# A nanobody on the helical face of a tetratricopeptide repeat protein

The surface this nanobody covers is a largely helical face of a tetratricopeptide repeat protein from Cyanophyceae, with both nonpolar and charged side chains. All structures and outcomes here are computed predictions, untested by experiment.

Target: IEDYNQAIRLDSNYALAYNNRGIARHDLGDLEAAIEDYNQAIRLDSNYAHAYYNRGIAYRQLGEKAKALDSFRQAATLYQQQGRTEDYQDARNRIRELQE

Starting nanobody: QVQLQESGGGLVQAGGSLRLSCAASGRTLDNFVVGWFRKAPGKEREFVAAIIWNFGDTYYADSVKGRFAFSRDNAKNTVYLQMNSLKPEDTAVYYCVAQRAGSGSFRSDKGYDYWGQGTQVTVSS

Predicted complex (target, then binder):
Amino acid sequence: IEDYNQAIRLDSNYALAYNNRGIARHDLGDLEAAIEDYNQAIRLDSNYAHAYYNRGIAYRQLGEKAKALDSFRQAATLYQQQGRTEDYQDARNRIRELQE
Amino acid sequence: QVQLQESGGGLVQAGGSLRLSCAASGRTLDNFVVGWFRKAPGKEREFVAAIIWNFGDTYYADSVKGRFAFSRDNAKNTVYLQMNSLKPEDTAVYYCVAQRAGSGSFRSDKGYDYWGQGTQVTVSS
């Protein structure tokens, strides 16, 4: 049981690590590699709203409007459920920007 | 949304140390990159350091690597830049900056939406 609980904690930390590596790859302009890291963060923690948000930004920069909208909508849903009001508003602003 | 206030600047002899602080208010820094830029007279604004808030990963310009250390205090919503082994060429106005993570290169001053007022650091010979 203790080993299982430790593995769950490590998976959550790995999700943060993948998201942060994605941000660094994003900064270097490797948008496809950044998306792969954001997707891995999502796989490890499907409630990790930041990874959906960051993936949305990367998809927008690639010109993948539909995938960007989907990613931002998933982020907004999670932010709202988690009580993260300012992040929710940020995600909604990104959705509006894409539709204009 | 984010207001940034620097402190800790001043005059110091070459080889000395200073610690800059930047307190953020208006919102928490979850999913932000926080950084420092500096502007010396007659020079372009220059990247100094960045921290990815969510995990604490730090990045430095080559000119300050090994001498400056960037850290955060989550409870105080504050970042610190410890500047050691200061040189006259480190003289500049230092700006605390912030962007939403993923908004662009955190090494470019054009990627940052939020800027502090700046704090003067002067390193004498």

Numbering runs sequentially along each chain rather than following an antibody scheme. Substitutions are always in the binder, and each round is compared with the template, the best design so far.

## CDR1 and CDR2, from target L16 to D90

Problem 1. Does V33F gain or lose affinity relative to the template?

Solution. It is predicted to lose affinity. Binder V33, in CDR1, only grazes target I23, and the variant has no reliable pose. A phenyl ring may be too bulky here.

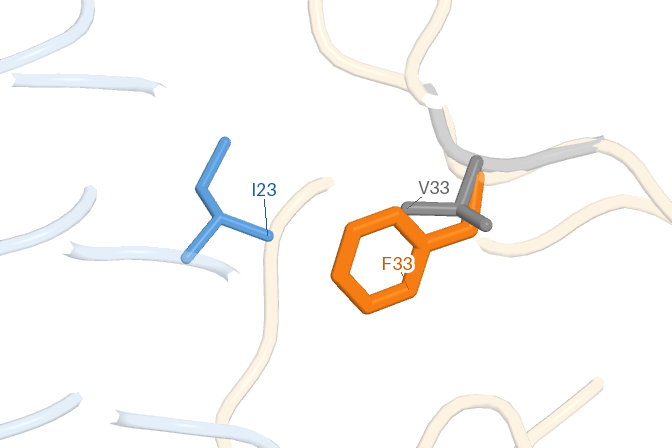
V33F near target I23, overlaid on the template's pose, with the old side chain gray, the new one orange and target residues blue. In every panel, a dashed line is a polar contact in that particular model; the text counts only contacts that most of the models share.

Problem 2. How does R27N with G104H compare with the template?

Solution. It probably underperforms, and its placement is uncertain. Binder R27, in CDR1, forms salt bridges with target E86, D87 and D90, which neutral asparagine cannot do. Binder G104, in CDR3, brushes target D27, where histidine adds bulk. Either change could be responsible.

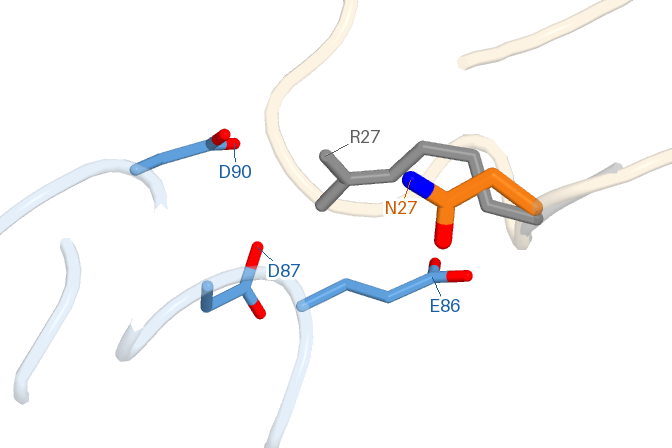
R27N overlaid on the template's pose, with target E86, D87 and D90.

Problem 3. Is F55H with Y59K better, worse or tied?

Solution. Worse, by prediction, with no dependable pose. In CDR2, binder F55 rests on target L16 and N20, while Y59 skims target A24. Both replacements are more polar and may suit this patch less well, but their effects cannot be separated.

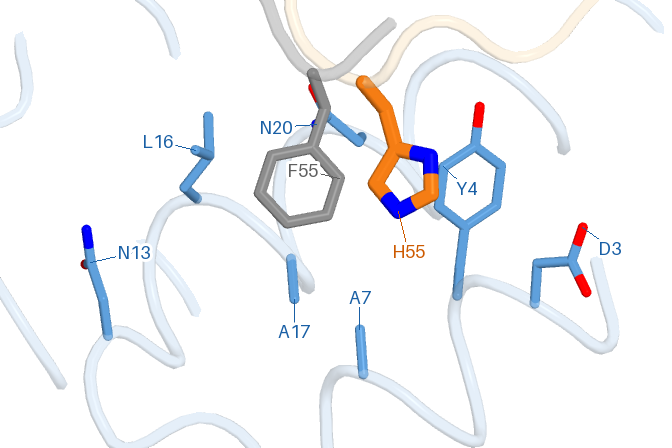
F55H with target L16, A17, N20 and nearby residues.

## CDR3 at target D27

Problem 4. What is the verdict on F106G?

Solution. Strongly unfavourable, with much weaker predicted binding and no settled pose. Binder F106 lies against target D27 and hydrogen-bonds to it through the backbone. Glycine removes the ring and probably loosens the loop that presents this bond.

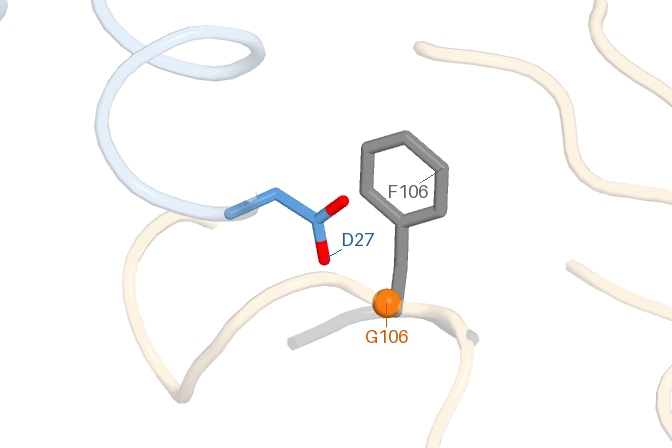
F106G overlaid on the template's pose, with target D27.

Problem 5. What does F106Y do to affinity?

Solution. It lowers predicted affinity. Tyrosine keeps the ring that meets target D27, yet no trustworthy pose emerges. Its hydroxyl may be hard to accommodate. With the glycine result, this suggests a need for a nonpolar ring.

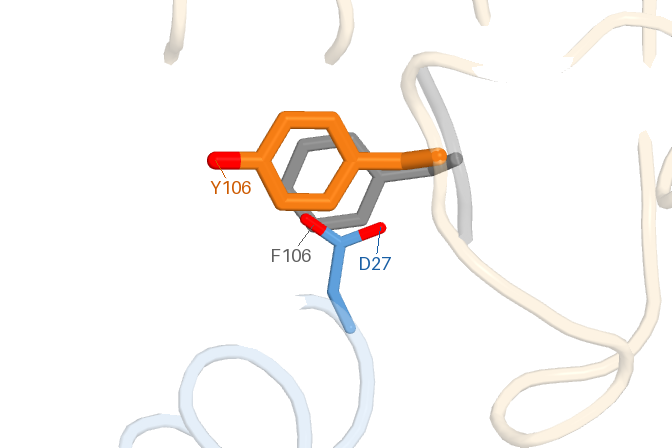
F106Y overlaid on the template's pose, with target D27.

Problem 6. Does R107A gain or lose affinity?

Solution. It is predicted to lose a great deal. Binder R107 forms a salt bridge with target D27, and alanine has neither the charge nor the reach. The variant cannot be placed reliably, suggesting that this pair anchors CDR3.

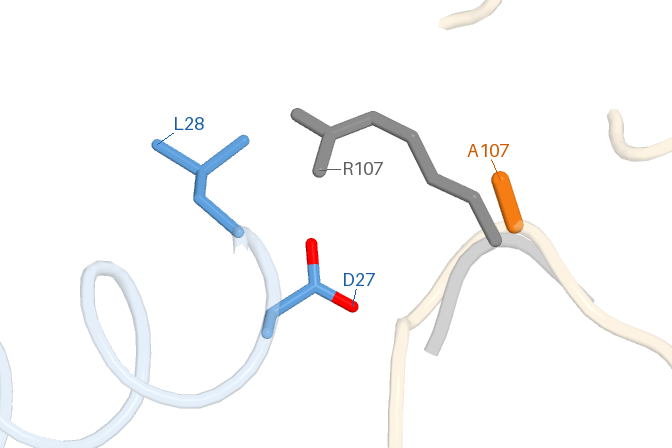
R107A overlaid on the template's pose, with target D27 and L28.

## The target's L16 patch and E86–D90 cluster

Problem 7. How does F55E compare with the template?

Solution. It probably underperforms by a wide margin, and its pose is unresolved. Glutamate puts a charge where the binder's ring covers target L16 and N20. Shielding a carboxylate from water beside leucine is likely costly.

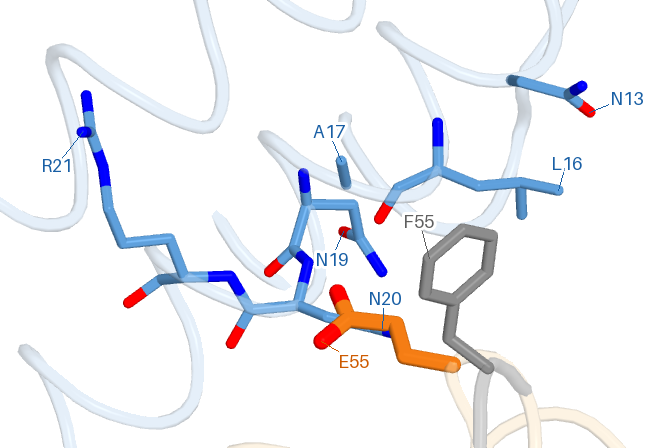
F55E overlaid on the template's pose, with target L16, N20 and their neighbours.

Problem 8. Is R27K better, worse or tied?

Solution. Far worse in the prediction, with no convincing pose. Lysine keeps the positive charge, so charge alone seems insufficient. Arginine's broad guanidinium group is probably better at spanning target E86, D87 and D90.

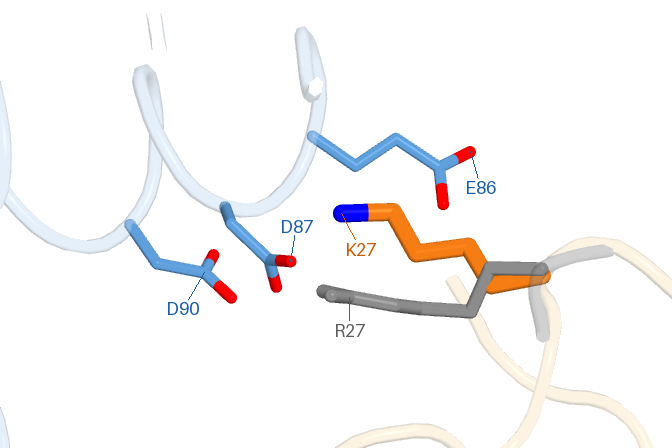
R27K overlaid on the template's pose, with target E86, D87 and D90.

Problem 9. What is the verdict on T28A, F55M and R100Y together?

Solution. Favourable: predicted binding improves, and this becomes the template. Binder position 28, in CDR1, makes no lasting contact either way. Flexible M55 keeps target L16 and N20 and adds A17, while binder N54 gains a hydrogen bond to target N20.

In CDR3, Y100 still leans on target Y53, but exchanges arginine's salt bridges to target D87 and D90 for hydrogen bonds to H50, Y79 and D87. No single substitution can take the credit.

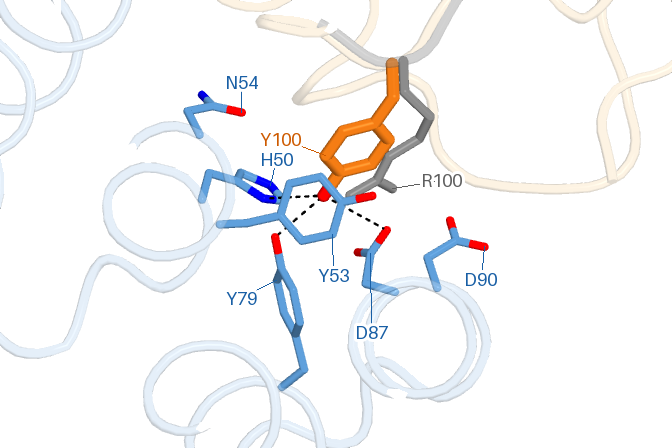
R100Y with target H50, Y53, Y79, D87 and D90.

## Around target A24 and D27

Problem 10. What does Y59H with R107D do to affinity?

Solution. It sharply lowers predicted affinity, leaving no reliable pose. Binder Y59 has only slight contact with target A24, whereas D107 replaces the salt bridge to target D27 with a like charge. Repulsion is the likelier cause, though histidine may contribute.

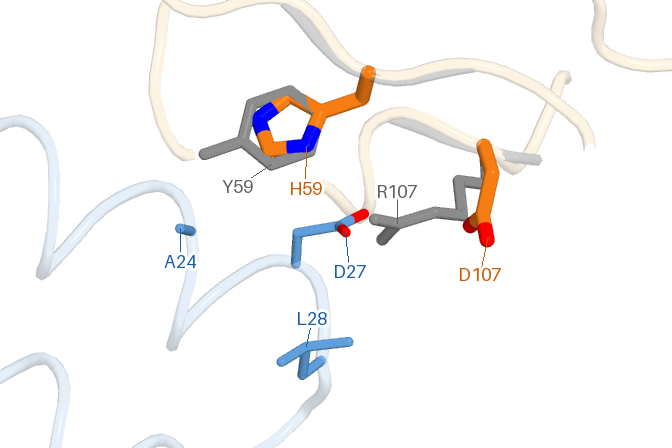
R107D and Y59H overlaid on the template's pose, with target A24, D27 and L28.

Problem 11. Does G26Y with R107Y gain or lose affinity?

Solution. It is predicted to lose heavily, and its placement is uncertain. Binder G26, in CDR1, has no consistent target contact. Tyrosine at 107 offers bulk but no charge for target D27. G26Y may matter too, but alanine, aspartate and tyrosine at 107 all sacrifice that salt bridge.

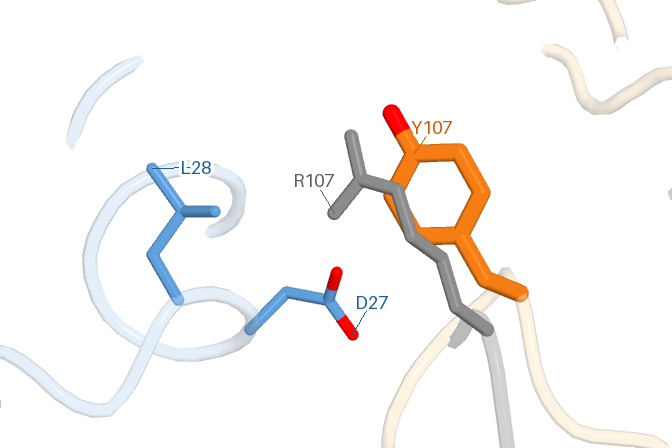
R107Y with target D27 and L28.

## CDR2 at target N20

Problem 12. How does M55G compare with the template?

Solution. It probably outperforms it, and is carried forward. Binder M55 sits against target L16, A17 and N20, while glycine scarcely reaches L16 and N20. However, binder I52 now meets target N20, binder N54's hydrogen bond to N20 becomes a backbone one, and binder N31 gains a hydrogen bond to target D87.

Glycine may let the loop settle more closely. The loss with F55E therefore seems to reflect the added charge more than the missing ring.

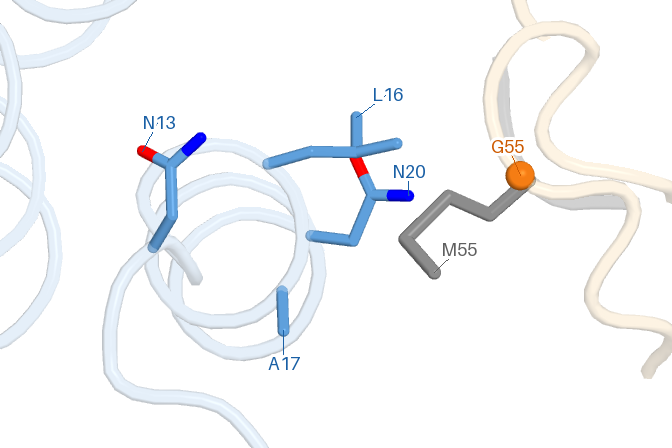
M55G with target N13, L16, A17 and N20.

## CDR1 and CDR3 near target H50

Problem 13. Is V34M better, worse or tied?

Solution. Worse, as modelled. Neither side chain at this CDR1 position steadily touches the target, but binder Y100 loses its packing against target H50. The longer methionine may shift neighbouring loops indirectly.

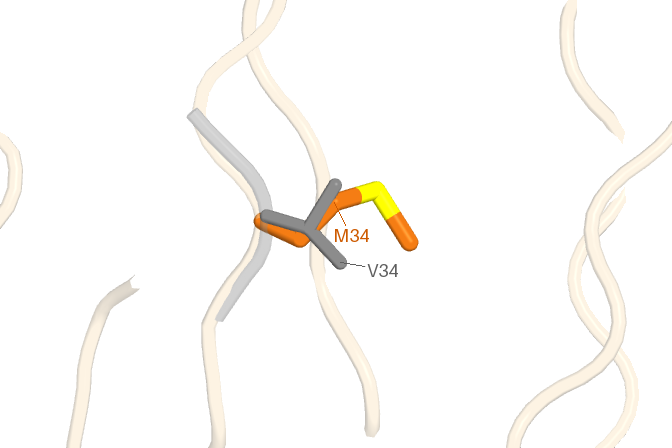
V34M, with no target residue close enough to be drawn.

Problem 14. What is the verdict on V34M with Y100R?

Solution. Favourable: predicted binding improves, and both substitutions enter the template. Binder M34 still makes no steady contact. R100 gives up tyrosine's contacts with target H50 and Y79, keeps Y53, packs against D90 and restores salt bridges to D87 and D90. Binder N31 loses its bond to target D87, and binder D30 comes near that like charge.

This variant differs from the preceding round's only at 100, so arginine is favoured when M34 is present, probably for its charge. Whether M34 itself helps here is unknown.

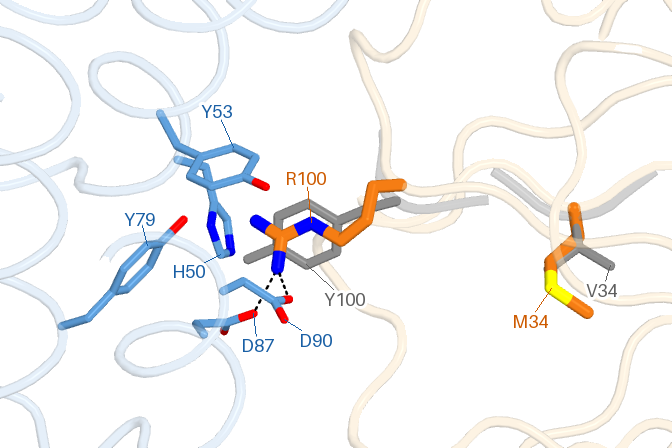
Y100R and V34M, with target H50, Y53, Y79, D87 and D90.

## The loops along target L16 to D27

Problem 15. What do N54G, S105G and S108G together do to affinity?

Solution. They greatly lower predicted affinity. Binder N54, in CDR2, packs against target L16 and has a backbone hydrogen bond to N20; glycine retains only glancing contact. In CDR3, S105G loses a hydrogen bond and packing with target D27, while position 108 has no stable contact either way.

Binder N31 gains a bond to target N54, but binder R100 loses its packing on target D90. Lost contacts and floppier loops may share the blame.

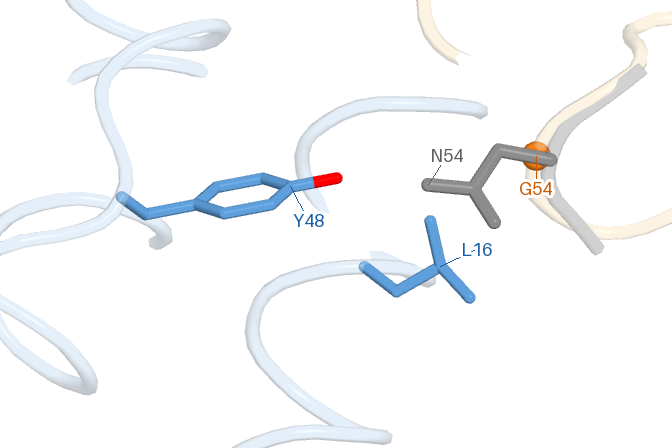
N54G with target L16 and Y48.

Problem 16. Does D57T gain or lose affinity?

Solution. It is predicted to lose substantially. Binder D57, in CDR2, only brushes target N20, whereas threonine packs against and hydrogen-bonds to target Y4. Meanwhile, binder I52 loses target N20, binder Y59 loses target A24, and binder R107 loses its backbone bond to target D27. The new contact may pull the binder out of position.

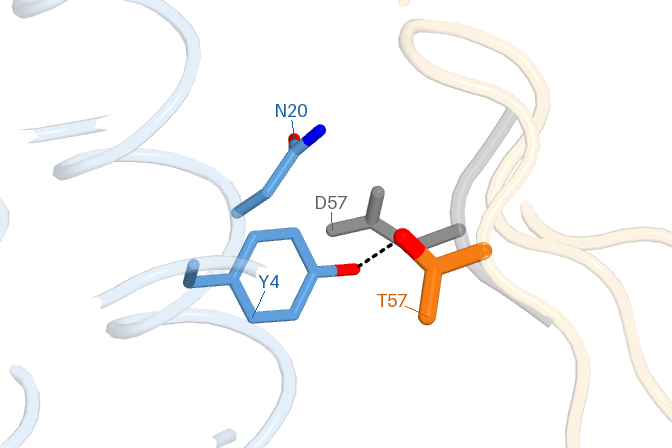
D57T with target Y4 and N20.

Problem 17. How does I52L with N54G compare with the template?

Solution. It probably underperforms badly. Binder L52 keeps isoleucine's contacts with target N20 and I23 and adds Y4. Binder G54 again loses the packing on target L16 and the backbone bond to N20, and binder Y59 leaves target A24. N54G appears in two large losses, making it a suspect, though it is never tested alone.

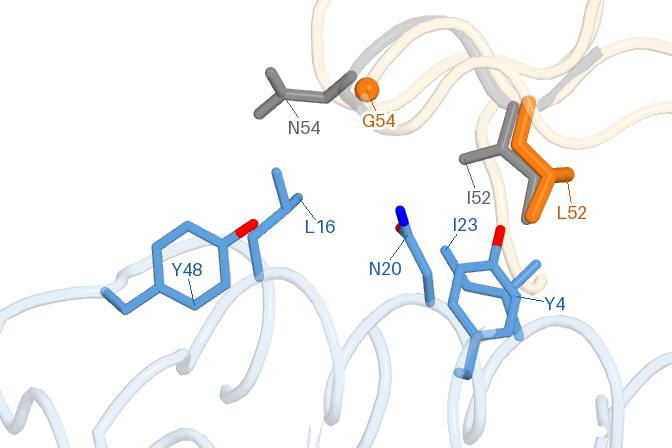
I52L and N54G with target Y4, L16, N20, I23 and Y48.

## The whole interface

The best design is the template from round 14. It carries T28A, V34M and F55G, with R100 restored, and is predicted to be far better than the start, with a confidently modelled interface.

Final nanobody: QVQLQESGGGLVQAGGSLRLSCAASGRALDNFVMGWFRKAPGKEREFVAAIIWNGGDTYYADSVKGRFAFSRDNAKNTVYLQMNSLKPEDTAVYYCVAQRAGSGSFRSDKGYDYWGQGTQVTVSS

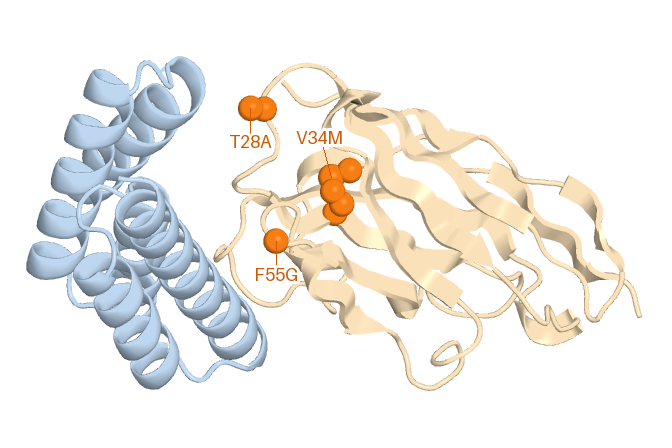
The final complex, with the target pale blue, the binder pale orange and side chains that differ from the start as orange spheres.

The predictions favour arginine facing the target's acidic sites: binder R27 and R100 at D87 and D90, and binder R107 at D27. Target D27 also accepts a hydrogen bond from binder S105 and packing from F106, where phenylalanine is preferred to tyrosine or glycine.

At target L16, N20 and I23, they favour a closely fitting CDR2, with glycine at binder 55 and I52, N54 and D57 retained. They disfavour lysine at binder 27, loss of the positive charge at 107, a large ring at 33, glutamate at 55, and contacts with target Y4 that come at the expense of the existing interface.